# Designing an antibody Fv against a DUF4287 domain-containing protein

The target was a DUF4287 domain-containing protein from unclassified Candidatus Cloacimonadota.

Target sequence: MAKNRIEKATESMIKNLQENTGKSMEEWITILNEQALLRTSDKVNFLKVQHSLGHGYAGLIVYQAKLASAGTEESPEELVTKQFIGKENLKPIYDKILEAVLKFGDDVEIAPRNSYVSLRRNVQFAMLTPATKIRFDIALKLKDVVPDEILEAMPNPGMCTHRISLKTEEDITDQVISWIKAAYERA

Starting Fv, numbered sequentially along each chain: VH: QVQLVQSGGGVVQPRRSLRLSCAASGFTFSSFDMHWVRQAPGKGLEWVAVIDMFFGSTYYADSVKGRFTVSRDNSKNTLYLQMNSLRAEDTSVYYCARVNLNLPGAPPNDEPLDTWGQGTLVTVSS VL: QPVLTQPPSASGSPGQRVTISCSGSSSNIGVAGVNWYQQLPGTAPKLLIYSNNNRASGVPDRFSGSKSGTSASLAISGLQSEDEAVYYCAAFDLISSNPIVFGGGTKLTVL

Folding the sequences together gives this model.
């Protein structure tokens, strides 16, 4: 009941955020969580200072991140299933990426979270996110790598430094897999 | 008709306390961040404080930090400003105001105060 | 010290166009949307312009706002006697972290 009222009141804000910044709420939550900040006030200030967001939109992102983290006690399968509700067209991209990554070595750990799937070895090397209804994002830890046409540098690098955005299975090229493998090899 | 109606002002001696109230109607109070803004006689507007809709988190201008406390009671649709340790320089008309982040065309780097209360005079004099 | 600077006064005759400037810095106007507020004598402020150039509901189209770099401007064309008011610009400020800082206000007199 209370959750539904806040969600309805914020629907326009979430849409406006994506339209005006080019980043989904899921992307903003990822950006925030990469900072590993503990205090709500520090999280809000990070978004205001580093991303020039107003106070109200910074608060919205922090609140949505807290809601997303509250569901972490679900099974790994439930976490993945929930991420693709309303985004089922992106599931084949996820499945194909996962199939390729599992072939890199027997030391790959798949760690689903509320809003993304962490790919881990000794440390996290990638984050897989159904970012919008039409866009699937692969965030990669590739410190000191020069960006290219598909490998975008993240403006506020945290644990992941670069991002590849995909819309269809056909976007999964050998170059995409090579970038993910490069992140894996560095982990 | 979105409306903010204020009360609680008056004359008070220095180092004393006063609480201002701001009653909201015509909108879902719990879904908006709320602000206090003040205006000293013959002077301009000064931002004082905000309380957010999500956590009830509060932020203050340096001039009032540690002395003023903003709070809200969503069951009563009412915003409060508790002013402690009052000083002569706190003499002002105090306005409550609502931020509307859903105005058409508003990017997320804006804090428009689309609705204001009528103002409440607080005079701090010995 | 982040100060949005406005001229303390402006004037014009009915029918004329006046502009009111607001000068800031890269820590406020340079990165934030600018709001304009009208305060008629003896009343609370009223939102006039938000996000640099969007008119609030009910505001006549003779009011317009613009922003260039670290400066903003409010223009009032077809000046009318009821436009006599104090006008404030506002934006958030990264240095103070205040969600809103105001300019000093410009008193517009209609001659």
């Amino acid at each position: 009941m209370a959750k539904n009222r806040i969600e309805k009141a914020t629907e326009s804000m979430i849409k406006n955020l994506q339209e005006n910044t080019g980043k989904s709420m899921e992307e903003w939550i990822t950006i925030l969580n990469e900072q590993a900040l503990l205090r709500t006030s520090d999280k809000v200030n990070f978004l205001k200072v580093q991303h020039s967001l107003g106070h109200g939109y910074a608060g919205l992102i922090v609140y949505q991140a807290k809601l997303a983290s509250a569901g972490t006690e679900e099974s790994p399968e439930e976490l993945v299933t929930k991420q693709f509700i309303g985004k089922e067209n992106l599931k084949p991209i996820y499945d194909k990426i996962l199939e390729a990554v599992l072939k890199f070595g027997d030391d790959v750990e798949i760690a689903p979270r509320n809003s993304y799937v962490s790919l881990r070895r000794n440390v996290q090397f990638a984050m897989l996110t159904p970012a919008t209804k039409i866009r699937f994002d692969i965030a990669l830890k590739l410190k000191d790598v020069v960006p290219d046409e598909i490998l975008e540098a993240m403006p506020n690098p945290g644990m992941c430094t670069h991002r590849i955005s995909l819309k269809t299975e056909e976007d999964i090229t050998d170059q995409v897999i090579s970038w993910i493998k490069a992140a894996y090899e560095r982990a | 008709q979105v409306q903010l109606v204020q009360s609680g002002g008056g004359v008070v001696q220095p180092r004393r306390s006063l609480r201002l109230s701001c009653a909201a109607s015509g909108f879902t109070f719990s879904s908006f961040d709320m602000h206090w803004v003040r205006q000293a006689p013959g002077k301009g507007l000064e931002w004082v404080a905000v309380i957010d809709m999500f956590f009830g988190s509060t932020y203050y201008a340096d001039s009032v930090k540690g002395r003023f406390t903003v709070s809200r009671d969503n069951s009563k649709n009412t915003l409060y400003l508790q002013m402690n340790s009052l000083r002569a320089e706190d003499t002002s008309v105090y306005y409550c105001a609502r931020v509307n982040l859903n105005l058409p065309g508003a990017p997320p780097n804006d804090e428009p105060l689309d609705t204001w209360g009528q103002g409440t005079l607080v005079t701090v004099s010995s | 010290q982040p100060v949005l600077t406005q001229p303390p006064s402006a004037s014009g005759s009915p029918g004329q166009r006046v502009t009111i400037s607001c000068s800031g810095s890269s820590s406020n106007i340079g990165v934030a949307g600018v709001n304009w507020y009208q305060q008629l004598p003896g009343t609370a402020p009223k939102l006039l312009i938000y996000s640099n150039n969007n008119r609030a509901s009910g505001v006549p189209d003779r009011f317009s706002g613009s922003k260039s770099g670290t400066s903003a401007s409010l223009a009032i064309s077809g000046l009318q006697s009821e436009d006599e008011a104090v006008y404030y610009c506002a934006a958030f400020d990264l240095i103070s972290s205040n969600p809103i800082v105001f300019g000093g206000g410009t008193k517009l007199t209609v001659l």

All structures and binding effects here were predicted by computer, and none was measured.

## The light-chain edge

We begin with light-chain G33A, in CDR-L1, which was predicted to leave binding about the same. Neither glycine nor alanine kept steady contact with the target, so the added methyl group apparently had little to act on. The starting design remained the reference, our best design so far.

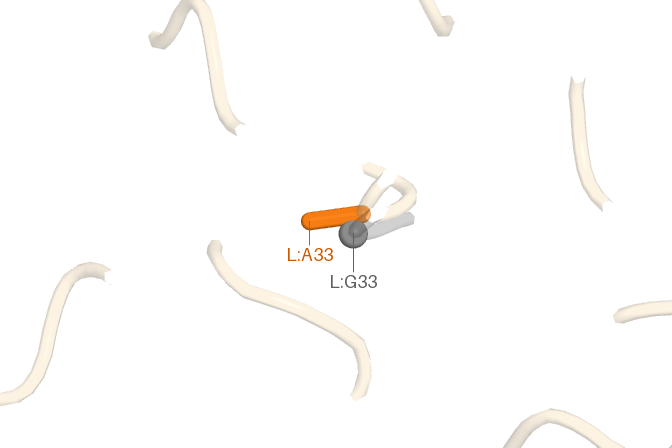
Light-chain G33A, with no target residue near enough to draw; in the close-ups, old side chains are gray, new ones orange and target residues blue. In every panel, a dashed line is a polar contact in that particular model; a bond that most other predictions lack is treated as absent in the text.

## CDR-H2, CDR-H1 and the target's helices

Against the target, the heavy-chain F54P variant performed far worse than the reference in the prediction. This CDR-H2 phenylalanine had rested against target I6, T10, G59, L60 and Y63, a largely nonpolar helical surface. With proline, no reliable binding arrangement emerged. Losing the ring and constraining the backbone could both have contributed.

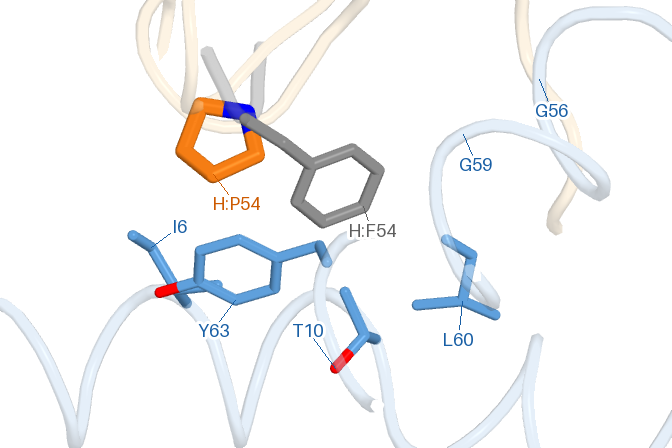
Heavy-chain F54P, laid onto the earlier pose, with target I6, T10, G56, G59, L60 and Y63.

The heavy-chain S31V variant looked like a better predicted binder than the reference. In CDR-H1, serine had only grazed target R5 and A9, whereas valine settled against R5, I6 and A9. A branched, nonpolar side chain probably covered this stretch of helix better than a small hydroxyl group. Heavy-chain N102 lost its contact with target S12, but S31V joined the reference.

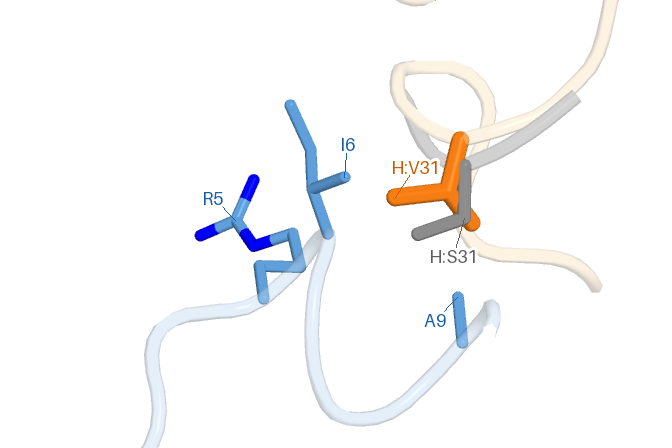
Heavy-chain S31V with target R5, I6 and A9.

## Along CDR-H3

Carrying heavy-chain A106V, the binder was predicted to bind worse than the reference. Alanine had brushed target N16 and Y57, and valine merely added a glancing contact with N20. The extra bulk found no snug fit, though that alone did not explain the decline.

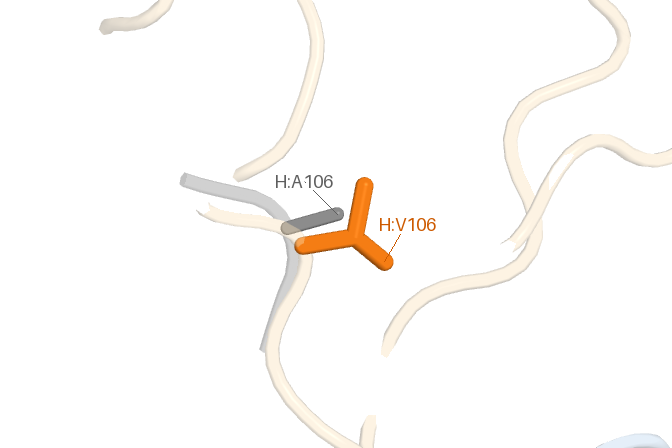
Heavy-chain A106V, with no target residue near enough to draw.

The next change was heavy-chain N109D, and the predicted effect was a far looser hold on the target. Asparagine had sat lightly against the target's loop at S52 and G54; with aspartate, the complex could not be placed with confidence. Aspartate is about the same size, so I suspect its charge, right beside heavy-chain D110 and E111, or the loss of a hydrogen-bond donor.

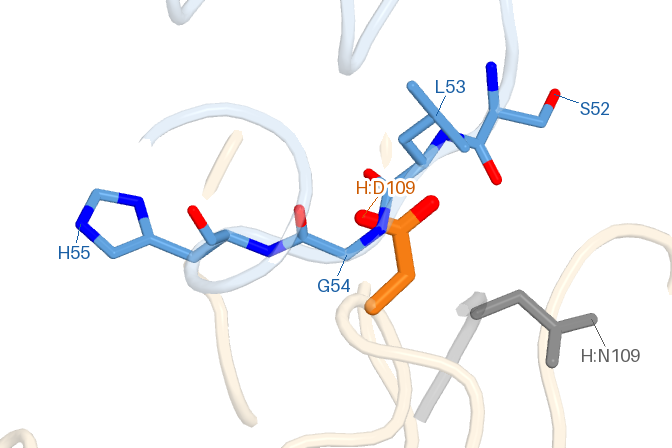
Heavy-chain N109D, laid onto the earlier pose, with target S52, L53, G54 and H55.

Should the binder carry heavy-chain P108A, its affinity was expected to fall. Proline had nestled against target L17, N20 and Y57 while its backbone hydrogen-bonded to that of G54. Alanine kept the bond but lost the packing, and new contacts from heavy-chain A106 to target N16 and N20 did not compensate. The ring itself seemed to matter, as a nonpolar surface and perhaps as a brace for the loop.

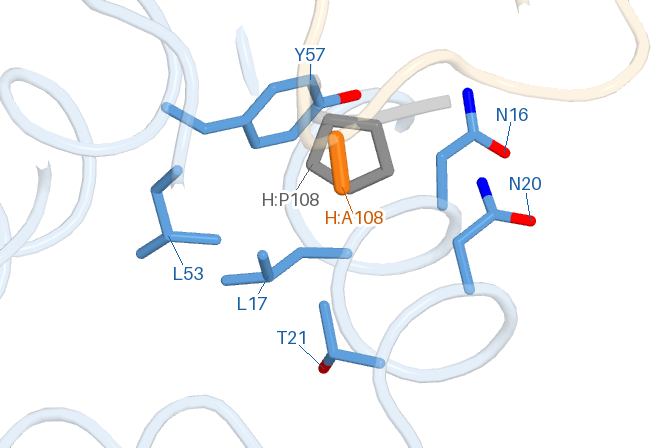
Heavy-chain P108A with target N16, L17, N20, T21, L53 and Y57.

If heavy-chain P107K was introduced, binding was predicted to improve. This proline had only skimmed target N20 and Y57, and lysine did the same while also approaching N16. Such faint contacts offered no clear explanation, although a long, charged side chain can suit a polar edge. P107K was carried forward with S31V.

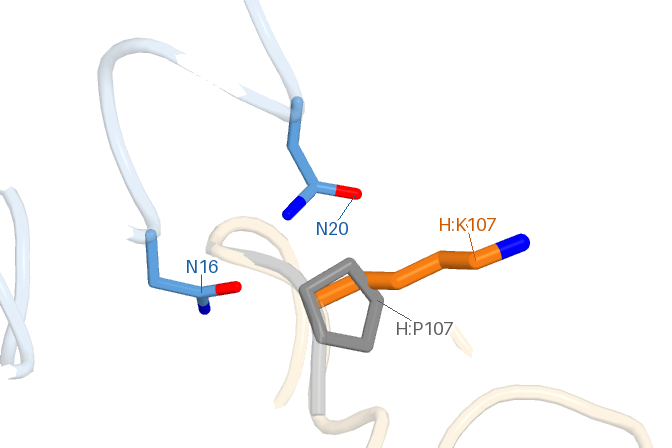
Heavy-chain P107K with target N16 and N20.

## Around the target's S52–G54 loop

In the prediction, the light-chain A32Y variant performed worse than the reference. Alanine in CDR-L1 had made no steady contact, while tyrosine hydrogen-bonded to the backbone of target K48 and leaned on S52. But light-chain F92 left S52 and L53 for K48, and heavy-chain V50 lost target H55. The newcomer may have displaced better contacts than it supplied.

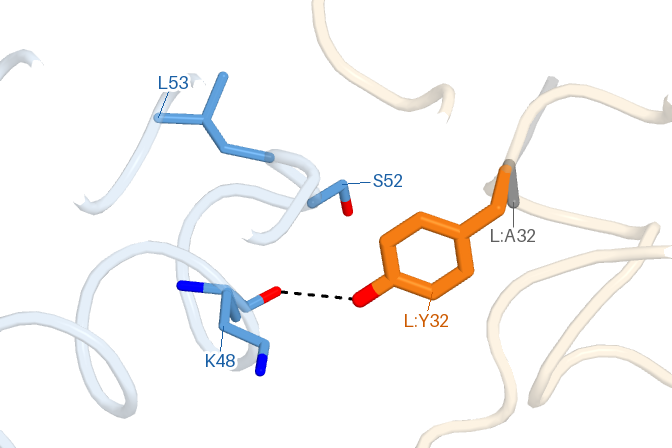
Light-chain A32Y with target K48, S52 and L53.

The variant combining heavy-chain N102H and E111N, both in CDR-H3, looked like a worse predicted binder than the reference. Histidine lay more firmly against target A9 and M13 than asparagine had. At position 111, glutamate had covered target G54 and H55 and hydrogen-bonded to the backbone of H55 and G56; asparagine kept only the bond to G56. Backbone NH groups at the start of a helix welcome a carboxylate, which made E111N my suspect, but this step did not separate the mutations.

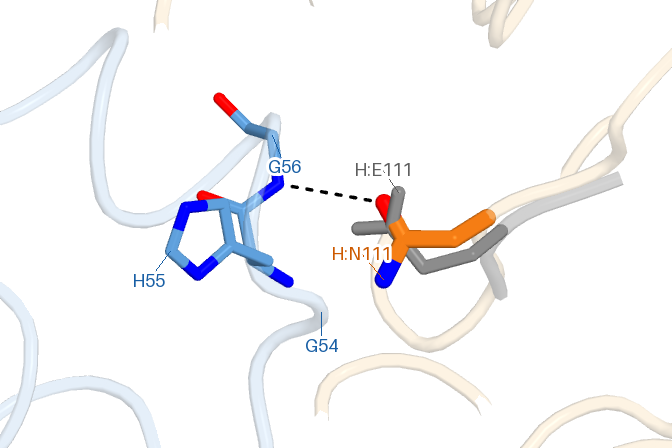
Heavy-chain E111N with target G54, H55 and G56.

## The aromatic contacts

With heavy-chain F54W and light-chain F92P together, the binder was predicted to bind worse than the reference. Tryptophan kept target G59, L60 and Y63, traded T10 for M13, and hydrogen-bonded to the backbone of G56. Over in CDR-L3, proline lost all of phenylalanine's contact with target S52, L53 and G54. Uncovering that loop was a plausible cost, though tryptophan's own effect remained unknown.

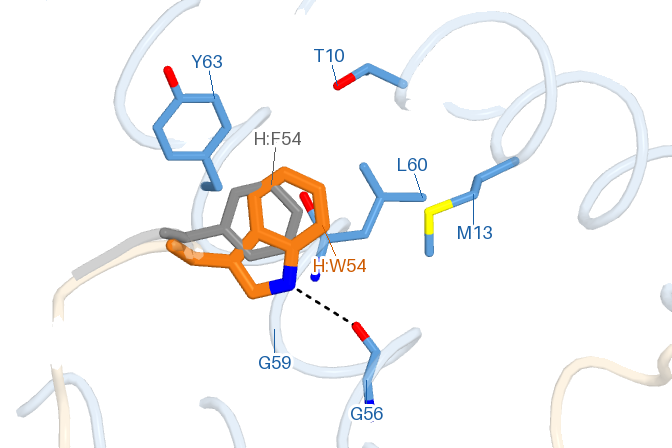
Heavy-chain F54W with target T10, M13, G56, G59, L60 and Y63.

Then came heavy-chain F55W with heavy-chain L101A, and the computed hold on the target was far looser. In CDR-H2, tryptophan met the same target residues as phenylalanine: T40, V62, Y63 and K66. In CDR-H3, leucine had filled the space by M13, G56 and Y57, but alanine reached only M13. A hollow in the nonpolar interface was the likelier problem, although neither mutation was tested alone.

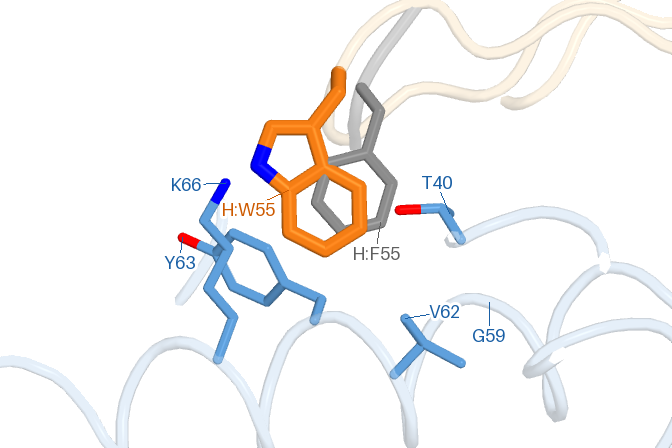
Heavy-chain F55W with target T40, G59, V62, Y63 and K66.

## Near target H55

With light-chain P99E in CDR-L3, affinity was expected to hold steady. Proline had rested on target H55, and glutamate instead formed a salt bridge with K48. Heavy-chain D52 gained a hydrogen bond to H55, but heavy-chain V50 lost contact with it, and heavy-chain E111 lost its bond to target G56. Gains and losses apparently cancelled, and the reference stayed as it was.

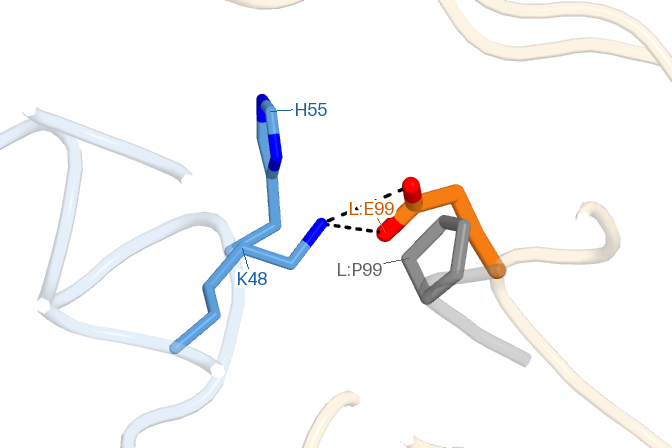
Light-chain P99E with target K48 and H55.

Introducing heavy-chain D33H, in CDR-H1, was predicted to weaken binding greatly. Aspartate had lightly touched target H55 and G56, and histidine only G56. Elsewhere, heavy-chain A106 lost its backbone hydrogen bond to target N16, and heavy-chain P108 exchanged L17 for T21. These shifts hardly explained so large a drop; perhaps a small acid suited the neighborhood of H55 better than a bulkier ring.

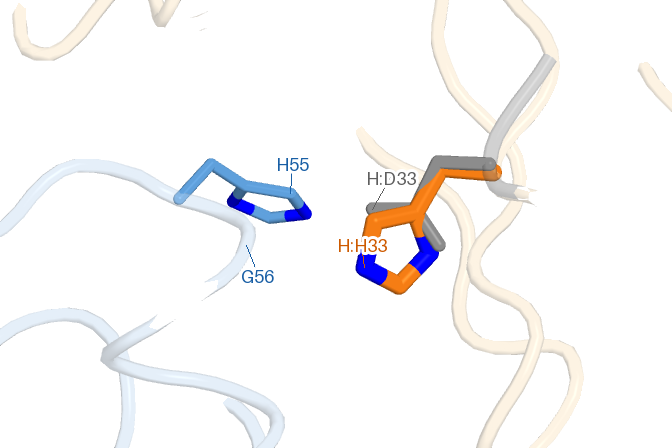
Heavy-chain D33H with target H55 and G56.

## CDR-H3 and the light-chain loops

Against the target, the heavy-chain K107N variant was computed to perform worse than the reference. Both side chains just brushed target N16, N20 and Y57, so the contacts gave no reason. Since lysine had now beaten both proline and asparagine, its length or positive charge may have been what counted.

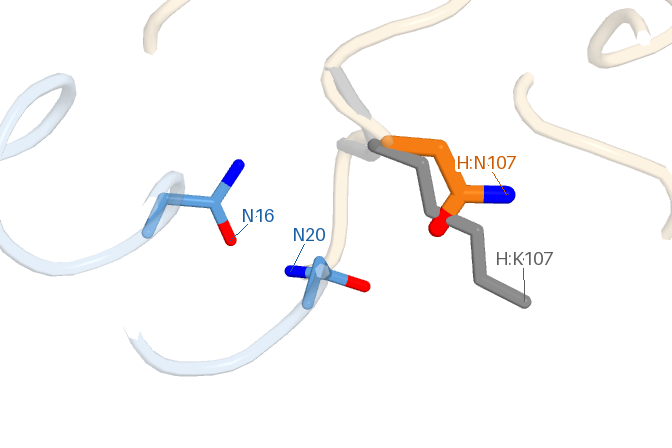
Heavy-chain K107N, with the old binder laid onto the new pose, beside target N16 and N20.

The variant with heavy-chain A106V and light-chain P99I looked like a better predicted binder than the reference. Valine preserved alanine's backbone hydrogen bond to target N16, while isoleucine only grazed K48 and H55, where proline had pressed on H55. Around them, heavy-chain D52 hydrogen-bonded to target H55, the backbone of heavy-chain L101 bonded to Y57, and light-chain L94 reached K48. Contacts were lost too, from heavy-chain T28 to R5, heavy-chain V50 to H55 and light-chain F92 to S52.

The benefit may have come from this wider resettling. A106V alone had been unfavorable before K107 was present, and P99I was never tried alone, so neither could take the credit. Both entered the reference.

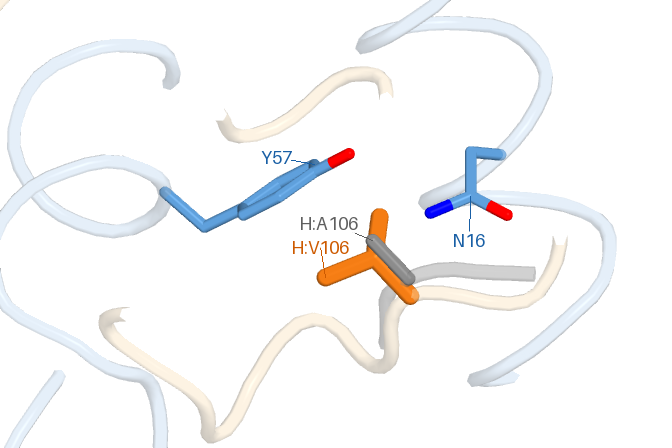
Heavy-chain A106V with target N16 and Y57.

Carrying light-chain A32Y on this background, the binder was predicted to bind worse than the reference. Where alanine had made no steady contact, tyrosine again bonded to the backbone of target K48 and met S52. Light-chain F92 again shifted to K48, this time giving up L53 and G54, and light-chain L94 lost K48. Seeing this on two backgrounds strengthened the inference that tyrosine competed with F92 for space.

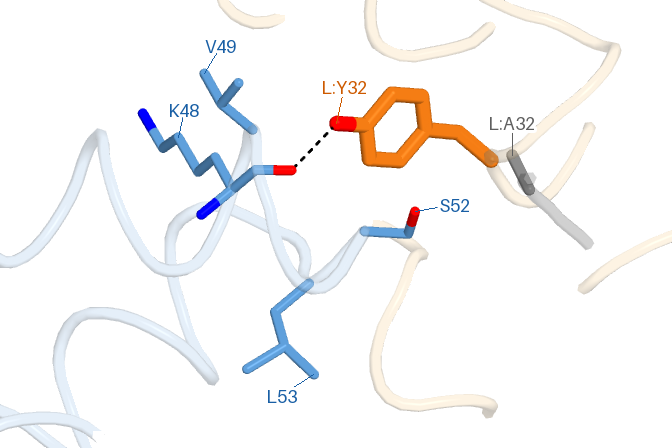
Light-chain A32Y with target K48, V49, S52 and L53.

## What this target wants

The best design carried heavy-chain S31V, A106V and P107K with light-chain P99I. It was predicted to bind far better than the start, with a confidently modelled interface.

Final sequence: VH: QVQLVQSGGGVVQPRRSLRLSCAASGFTFSVFDMHWVRQAPGKGLEWVAVIDMFFGSTYYADSVKGRFTVSRDNSKNTLYLQMNSLRAEDTSVYYCARVNLNLPGVKPNDEPLDTWGQGTLVTVSS VL: QPVLTQPPSASGSPGQRVTISCSGSSSNIGVAGVNWYQQLPGTAPKLLIYSNNNRASGVPDRFSGSKSGTSASLAISGLQSEDEAVYYCAAFDLISSNIIVFGGGTKLTVL

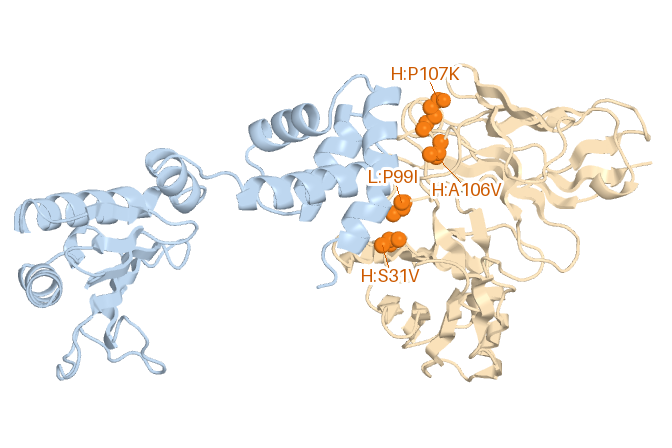
The final complex, with the target pale blue, the binder pale orange and side chains that differ from the start as orange spheres.

The predictions favored nonpolar cover for the target's helices. On the heavy chain, that meant a branched V31 against target I6 and A9, and aromatic F54 and F55 around L60, V62 and Y63. It also meant a full-sized L101 by M13 and Y57, and the P108 ring against L17 and Y57.

Around target H55 and G56, they favored keeping the heavy-chain acids D33, D52 and E111, with neutral N109 nearby and light-chain F92 lying over target L53 and G54. Support for L101, E111 and F92 came from paired mutations, and for D52 and F55 from contacts alone. At the edges, lysine did best at heavy-chain 107, while heavy-chain V106 and light-chain I99 were favored only as a pair.

The predictions argued most strongly against proline at heavy-chain 54, histidine at heavy-chain 33, aspartate at heavy-chain 109, and heavy-chain F55W combined with L101A. They also disfavored tyrosine at light-chain 32, and showed no net gain from a salt bridge to target K48. Both of those mutations made an attractive new bond while disturbing existing contacts, so the predictions favored judging each mutation together with its neighbors.